# Mutating a minibinder against a cyclic nucleotide-binding domain-containing protein

The target was a cyclic nucleotide-binding domain-containing protein.

Target sequence: MADSISLADKLATFGDYWSPRTITTFNDCDVMVVKVKGEFTWHKHDDTDDFFLVLKGHLDIEMRDRTVTLGPGELYVVPKGVEHRPVAREEVHLMLIEPTGTPNTGDTATAAARKLA

Starting binder sequence: SLLKKEIIKVAKKMIEKLKGAEGLSKKEVRKFLKEKLGENIKELYELVKKVEEYKSYFNIFMYFANKLNVKYMIEVLEELVEKVEKDQ

In silico complex, binder last:
Amino acid sequence: MADSISLADKLATFGDYWSPRTITTFNDCDVMVVKVKGEFTWHKHDDTDDFFLVLKGHLDIEMRDRTVTLGPGELYVVPKGVEHRPVAREEVHLMLIEPTGTPNTGDTATAAARKLA
Amino acid sequence: SLLKKEIIKVAKKMIEKLKGAEGLSKKEVRKFLKEKLGENIKELYELVKKVEEYKSYFNIFMYFANKLNVKYMIEVLEELVEKVEKDQ
């Protein structure tokens, strides 16, 4: 019933990794929280930047020529076209911002839709 | 174990199907995922959902499936297969 959003409260509602939950929207973007642990795959986004804000823990954002390490309260934006791999050596809590996408593959059985928190 | 063998089998089948979809437009990929891969996605989830690390690979796969990115969908499944094979 609160008008404000507690990031900690939202993060407490789930325990799986690499599965972002949309907590609100801002303009044409989803604002999400996620828990991560382990290594993501190397990837890039041709059309969008990648926004990372660390809430808890330390995230390494590996790029081919350097690594950026984020601790709590720190953020980094990987520019479109830059290949990167997020690495979490411990459980890390993130806030992400991404353009709102069309949900799912047309088959709800795959759970392809945005997950809300 | 039998579970690990089934995960590898389903993931490799999905990889083979996805290689047939490389180069398609996003609209065509969406149709392909719905019509050709949906059952395999459900099957893989049921196999991995209770093993946290394998479920994490599935979640990463779904991130790229929602982006309609066939290349990264394949790469994540290959990483899962490699991980499960190492654990055998």

All structures and outcomes here came from computed predictions, not from measurement.

## Helix 3 and its neighbours

Step 1 made four mutations in the binder: L to Y at position 33, K to T at 34, Y to K at 63 and A to T at 65. Y63 had lain against target F40 and H45 and hydrogen-bonded to target E98. K34 had grazed target D107, and the other two had no lasting contacts. With these mutations, the binder was predicted to grip far worse, and they were dropped. No reliable binding pose emerged. Losing the Y63 ring seemed the likeliest cause, though it was not isolated.

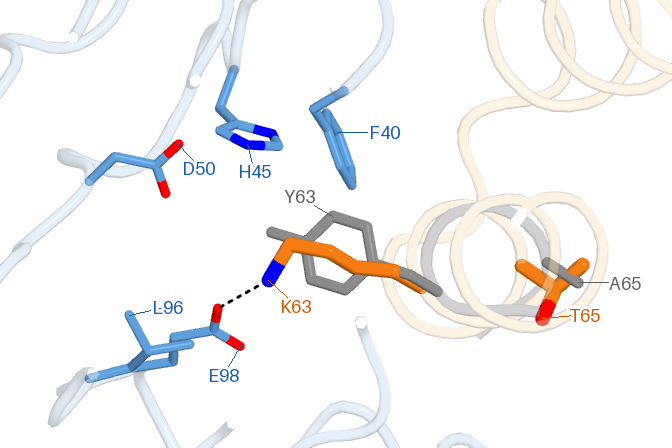
Y to K at 63 and A to T at 65, with old side chains gray, new ones orange, and target F40, H45, D50, L96 and E98 blue. Dashes in these pictures mark polar contacts in a single prediction; a bond that most other predictions lack is treated as absent in the text.

Step 2 changed R to T at position 30, N to F at 59, M to I at 62 and Y to D at 63. N59 had hydrogen-bonded to target D16 and the Y17 backbone. M62 had touched target T110 and A112, R30 had skimmed target N104, and Y63 had bonded to target E98. Predicted affinity fell sharply, so the start remained the parent sequence. The binder moved, with F59 against target W18, P20 and F40. D63 bonded to target H45 but sat near target D50 and E98, where repulsion between acids probably added to the cost of the lost bonds.

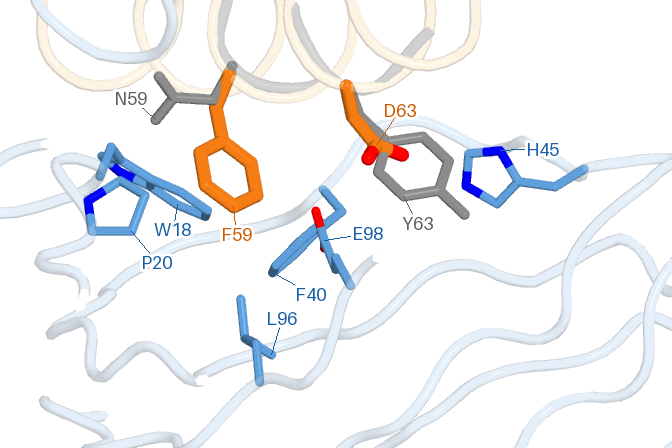
N to F at 59 and Y to D at 63 near target W18, F40, H45 and E98, with the old binder laid onto the new pose.

Step 3 changed I to M at position 41, K to S at 42, E to S at 52 and Y to F at 72. Only two had been in steady contact: E52 with target Y17, and Y72 with target H43 and, through a hydrogen bond, the K44 backbone. The computed verdict was severe impairment, and the set was discarded. The variant could not be placed with confidence. Phenylalanine lacks the hydroxyl for that bond, which may have contributed.

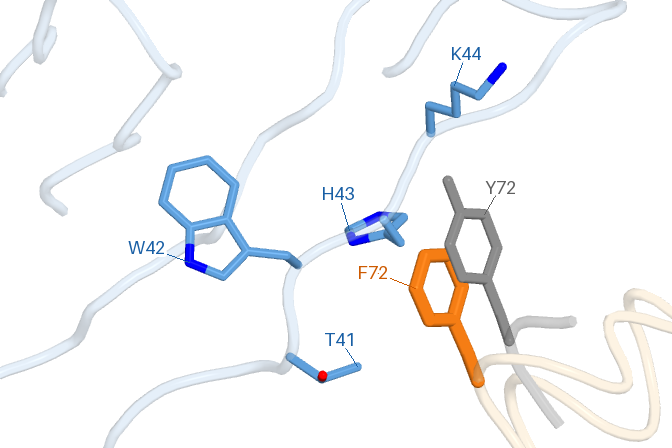
Y to F at 72, with target T41, W42, H43 and K44.

Step 4 changed K to R at position 67, where lysine had formed a salt bridge with target E98. The modelled grip was about the same, and the parent sequence stood. Arginine kept the bridge, suggesting that either positive side chain served.

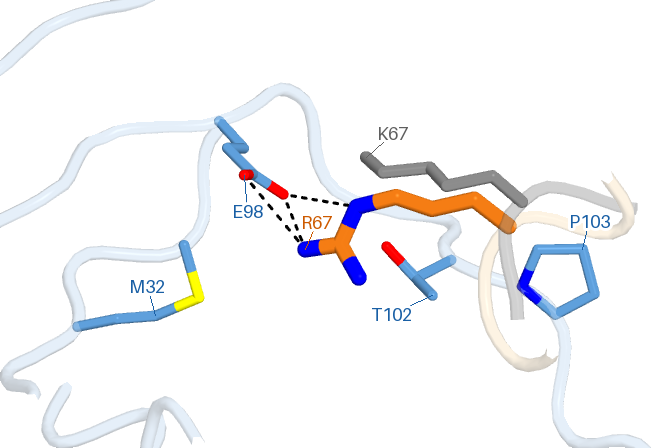
K to R at 67, with target M32, E98, T102 and P103.

Step 5 changed I to L at position 60, which had nestled against target W18 and F40. Expected affinity fell, and isoleucine stayed. Leucine touched the same two rings, so the contacts did not explain the loss. Perhaps isoleucine, which branches closer to the backbone, fitted them more snugly.

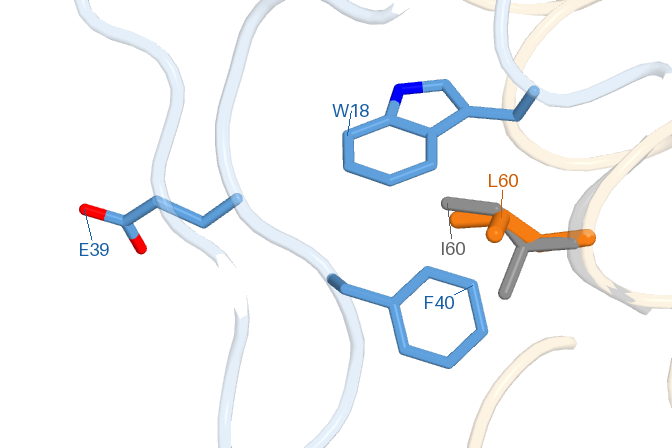
I to L at 60, with target W18, E39 and F40.

## Around target D16 to W18, and outward

Step 6 changed S to L at position 56, N to V at 59, M to Q at 62 and Y to Q at 72. S56 had brushed target Y17 and W18, M62 had rested on target T110 and A112, and N59 and Y72 had bonded to the target backbone. The predicted verdict was a large impairment, and nothing was kept. No dependable pose was found. Valine cannot make asparagine's hydrogen bonds and glutamine has no ring, so several anchors may have gone together.

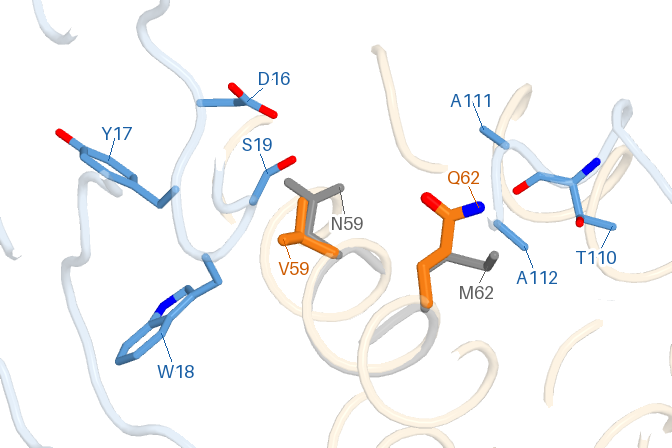
M to Q at 62 and N to V at 59 near target D16 to S19 and T110 to A112, with the variant laid onto the earlier pose.

Step 7 changed E to K at position 52, which had leaned on target Y17. With lysine, the binder was predicted to hold about as well, and E52 remained. K52 still met target Y17 and bonded to the G15 backbone. Binder K55 gained a salt bridge to target D16 but neared target K115, and binder F64 left target T41. These effects may have cancelled.

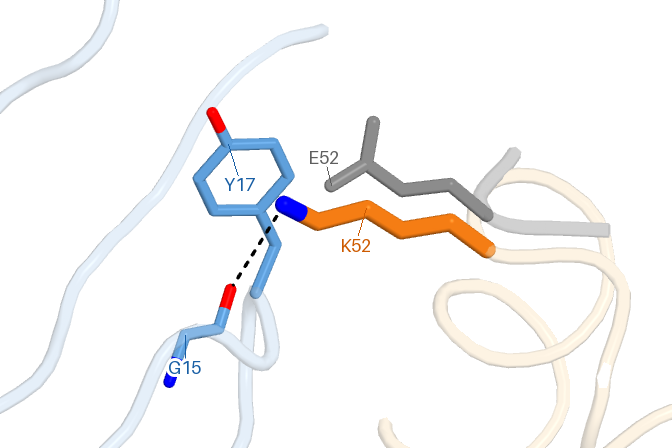
E to K at 52, with target G15 and Y17.

Step 8 changed K to S at position 55, which had only grazed target D16. Computed affinity held steady, leaving the parent sequence unchanged. Serine made no lasting contact, and binder N59 lost its bond to target D16, which therefore seemed dispensable.

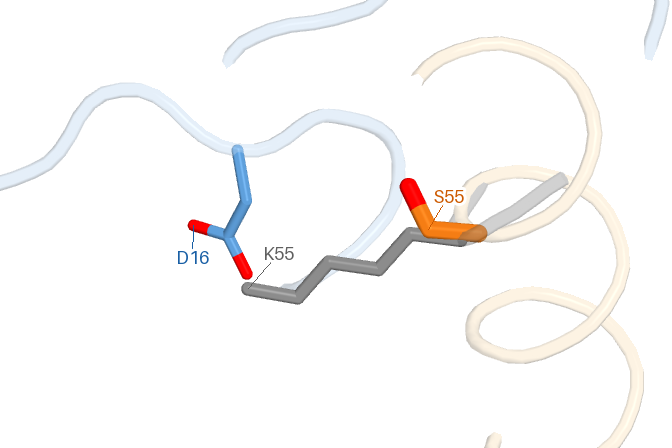
K to S at 55, with target D16.

## Helix 4 and the interface rim

Step 9 changed S to R at position 56, Y to T at 72, E to R at 75 and E to I at 79. Y72 had engaged target H43 and K44, and E79 had hydrogen-bonded to target T41. S56 had lightly touched target Y17 and W18, as E75 had target T41 and W42. The modelled verdict was impairment, and the set was dropped. In an altered pose, R56 lay against target Y17 and W18, and T72 still reached target H43. The hydrogen bonds from 72 and 79 were gone, plausibly outweighing any gain.

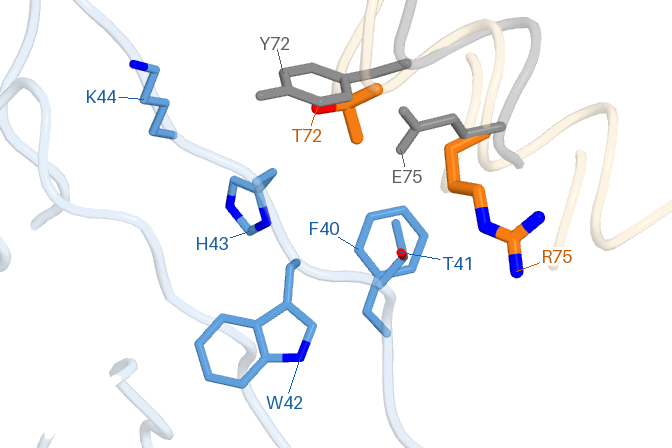
Y to T at 72 and E to R at 75, with target F40 to K44.

Step 10 changed K to E at position 34, which had skimmed target D107. The predicted grip was much the same, and K34 stayed. Glutamate found no steady partner, so charge at this edge appeared to matter little.

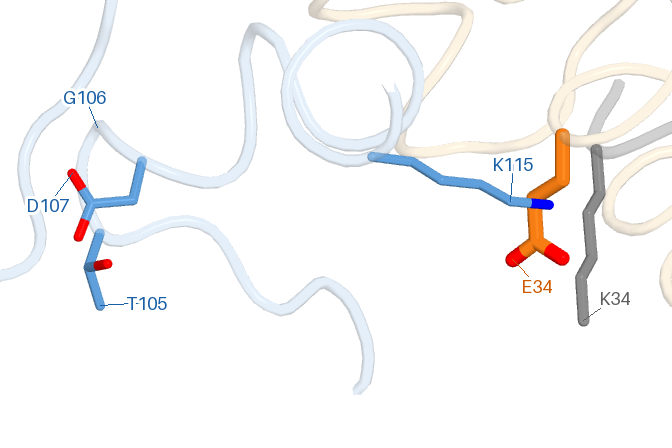
K to E at 34, with target T105, G106, D107 and K115.

Step 11 changed K to I at position 42, K to Q at 55, E to K at 75 and E to Y at 79. E79 had bonded to target T41, K55 had grazed target D16, E75 had grazed target T41 and W42, and K42 had no partner. Expected affinity stayed level, and the parent sequence stood. I42 reached target L116, while K75 touched target T41 and bonded to the W42 backbone. Y79 met target T41 without a hydrogen bond, and binder F64 lost that residue, so losses may have offset gains.

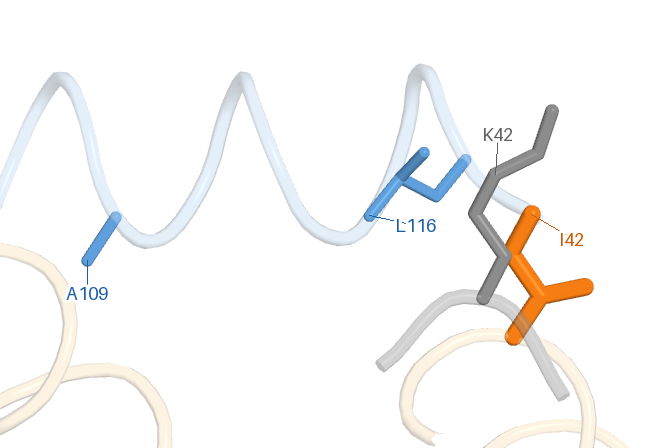
K to I at 42, with target A109 and L116.

## The ends of helix 3 and nearby positions

Step 12 changed K to G at position 50, S to N at 56, K to R at 67 and L to Y at 68. The loop residues K50 and L68 had no steady contacts, S56 had brushed target Y17 and W18, and K67 had paired with target E98. The predicted verdict was improvement, and this variant became the parent sequence. The binder resettled, with N56 against target Y17 and W18, Y68 against target P103, and R67 adding target T102 to its bridge. Binder Y63 traded target H45 for P20. Aromatic rings sit well on proline, and asparagine reaches further than serine, so fuller packing was a likely reason.

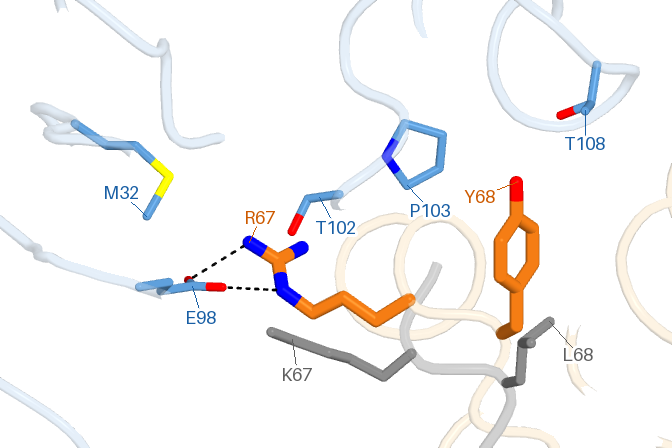
K to R at 67 and L to Y at 68, with target M32, E98, T102, P103 and T108.

Step 13 changed K to E at position 36, G to K at 50, N to S at 56 and Y to L at 68. Of these, only N56, on target Y17 and W18, and Y68, on target P103, had been in contact. With these mutations, the binder was modelled to grip worse, and they were discarded. S56 hardly reached the rings, and L68 lost the proline. R67 was still present, so, as in step 4, it seemed insufficient alone.

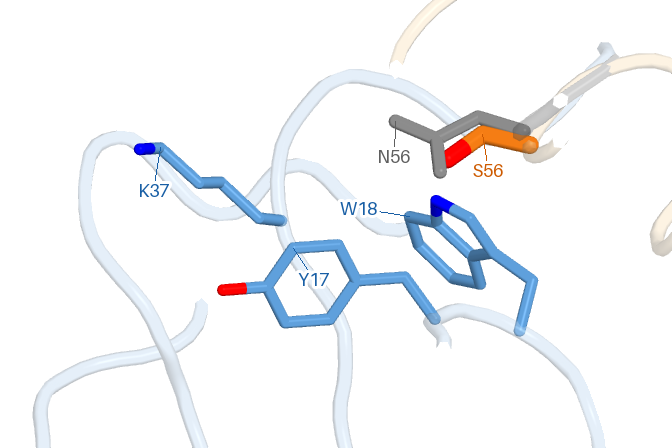
N to S at 56, with target Y17, W18 and K37.

Step 14 changed Y to S at position 45, a helix 2 site with no lasting target contact. Predicted affinity held steady, and tyrosine was retained. Serine also had no partner. Elsewhere, binder Y63 regained target H45, N66 met target A112 and R67 left target T102, apparently to little net effect.

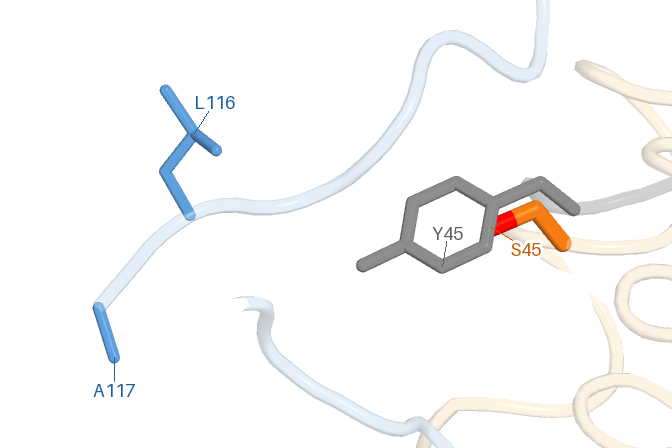
Y to S at 45, with target L116 and A117.

Step 15 changed K to E at position 36, G to N at 50, R to K at 67 and E to L at 75. R67 had engaged target E98 and T102, E75 had grazed target W42, and the others had no partners. The computed verdict was no change, and the parent sequence stood. K67 kept the salt bridge, and L75 only skimmed target T41 and W42. Since G50 and R67 were replaceable, the gain in step 12 probably came from N56, Y68 or both.

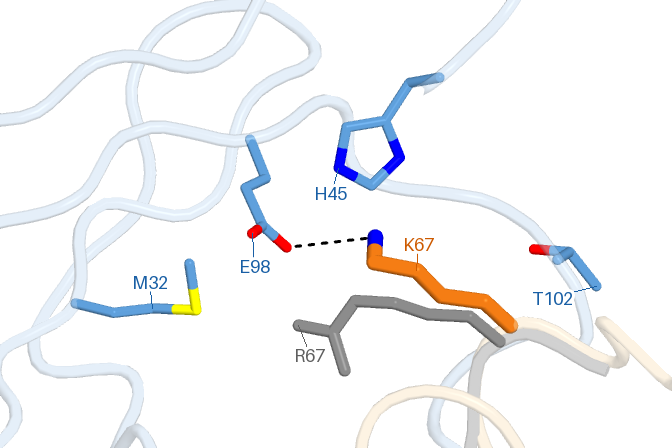
R to K at 67, with target M32, H45, E98 and T102.

## The T41 edge of the target and the binder's periphery

Step 16 changed E to K at position 75, where glutamate had just reached target W42. With lysine, the binder was predicted to grip better, and it became the parent sequence. K75 hydrogen-bonded to target T41, probably because its long side chain brought a donor within reach. The same mutation had come with no net gain in step 11, but there the parent differed and the E79 bond was lost too.

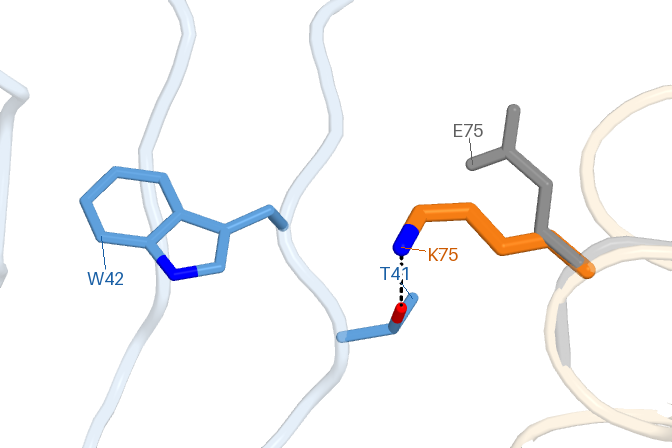
E to K at 75, with target T41 and W42.

Step 17 changed S to T at position 25, G to E at 50, Y to Q at 68 and K to E at 75. Y68 had covered target P103 and K75 had bonded to target T41, while the others had no steady contacts. Expected affinity fell steeply, and the set was dropped. The binder moved and both interactions vanished, with nothing new from T25 or E50. The double loss was the likely cause, though its parts could not be separated.

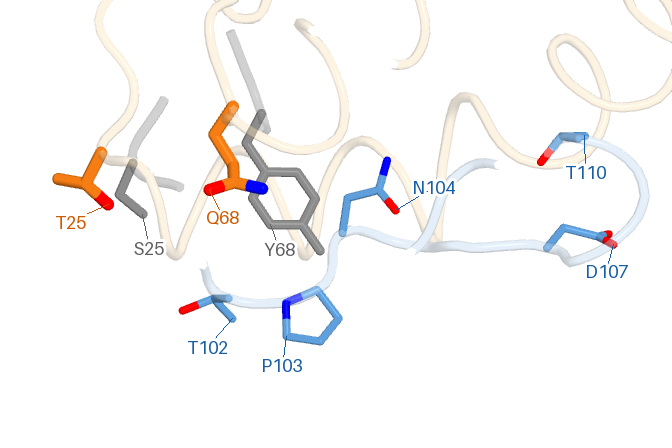
Y to Q at 68 and S to T at 25, with target T102, P103, N104, D107 and T110.

Step 18 changed G to D at position 23, a loop site clear of the target. The predicted verdict was no change, and glycine stayed. Binder Y63 picked up target H45, but aspartate itself was presumably too distant to matter.

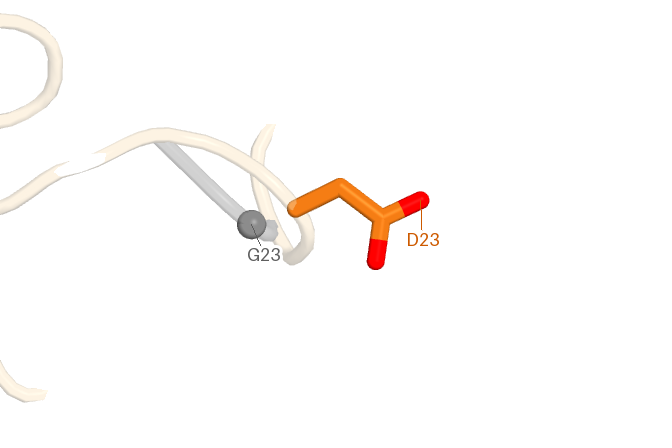
G to D at 23, with no target residue near enough to draw.

Step 19 changed E to G at position 39, a helix 2 site without a target partner. The modelled grip was about the same, and the mutation was not kept. Glycine made no contact either, and any loosening of the helix did not show in the outcome.

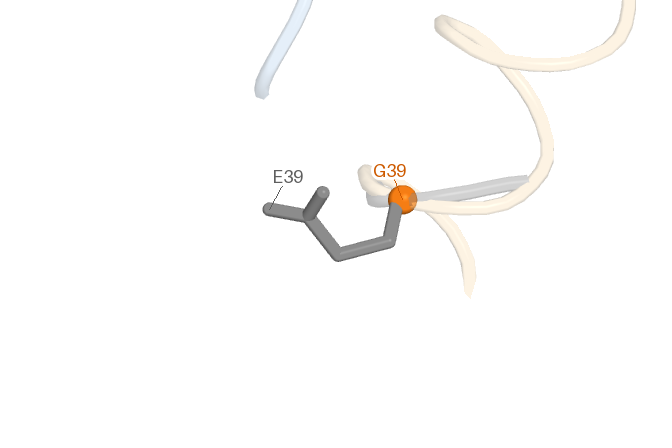
E to G at 39, with no target residue within drawing range.

## The whole interface

The best design came from step 16 and was predicted to bind far better than the start. It carried K to G at position 50, S to N at 56, K to R at 67, L to Y at 68 and E to K at 75.

Final binder sequence: SLLKKEIIKVAKKMIEKLKGAEGLSKKEVRKFLKEKLGENIKELYELVKGVEEYKNYFNIFMYFANRYNVKYMIKVLEELVEKVEKDQ

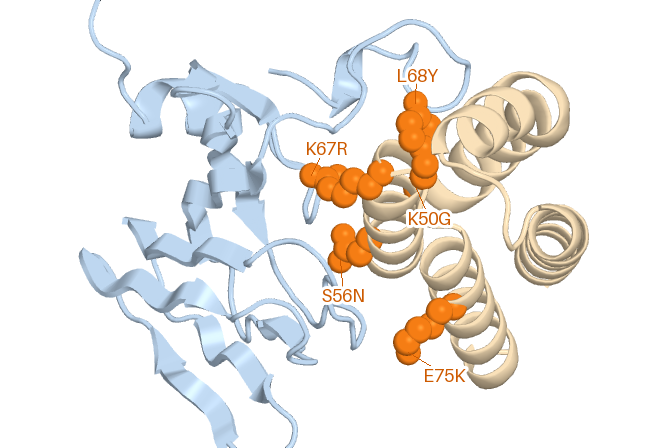
The final complex, with the target pale blue, the binder pale orange and side chains that differ from the start as orange spheres.

The predictions favored a helix 3 that fitted the target's aromatic residues and pinned them with polar bonds. At its centre, isoleucine at 60 suited target W18 and F40 better than leucine did. Tyrosine at 63 offered a ring to target P20 and F40 and a hydroxyl to E98, and asparagine at 59 bonded to the target Y17 backbone, though both were only ever replaced in groups. Either lysine or arginine at 67 supplied the charge for target E98. Binder F64 and V76 also lined the interface but were never varied.

Around that core, the predictions favored asparagine at 56 against target Y17 and W18, together with tyrosine at 68 against target P103. On helix 4 they favored tyrosine at 72 for target H43 and the K44 backbone, and hydrogen-bonding partners for target T41 at 75 and 79. Lysine at 75 was the only gain traced to a single mutation.

The changes to avoid, as inferred mostly from grouped mutations, were a charge at 63, a nonpolar residue at 59, and replacement of tyrosine at 68 or 72. The substitutions tried singly at binder positions 23, 34, 39, 45, 52 and 55 made little difference to predicted binding.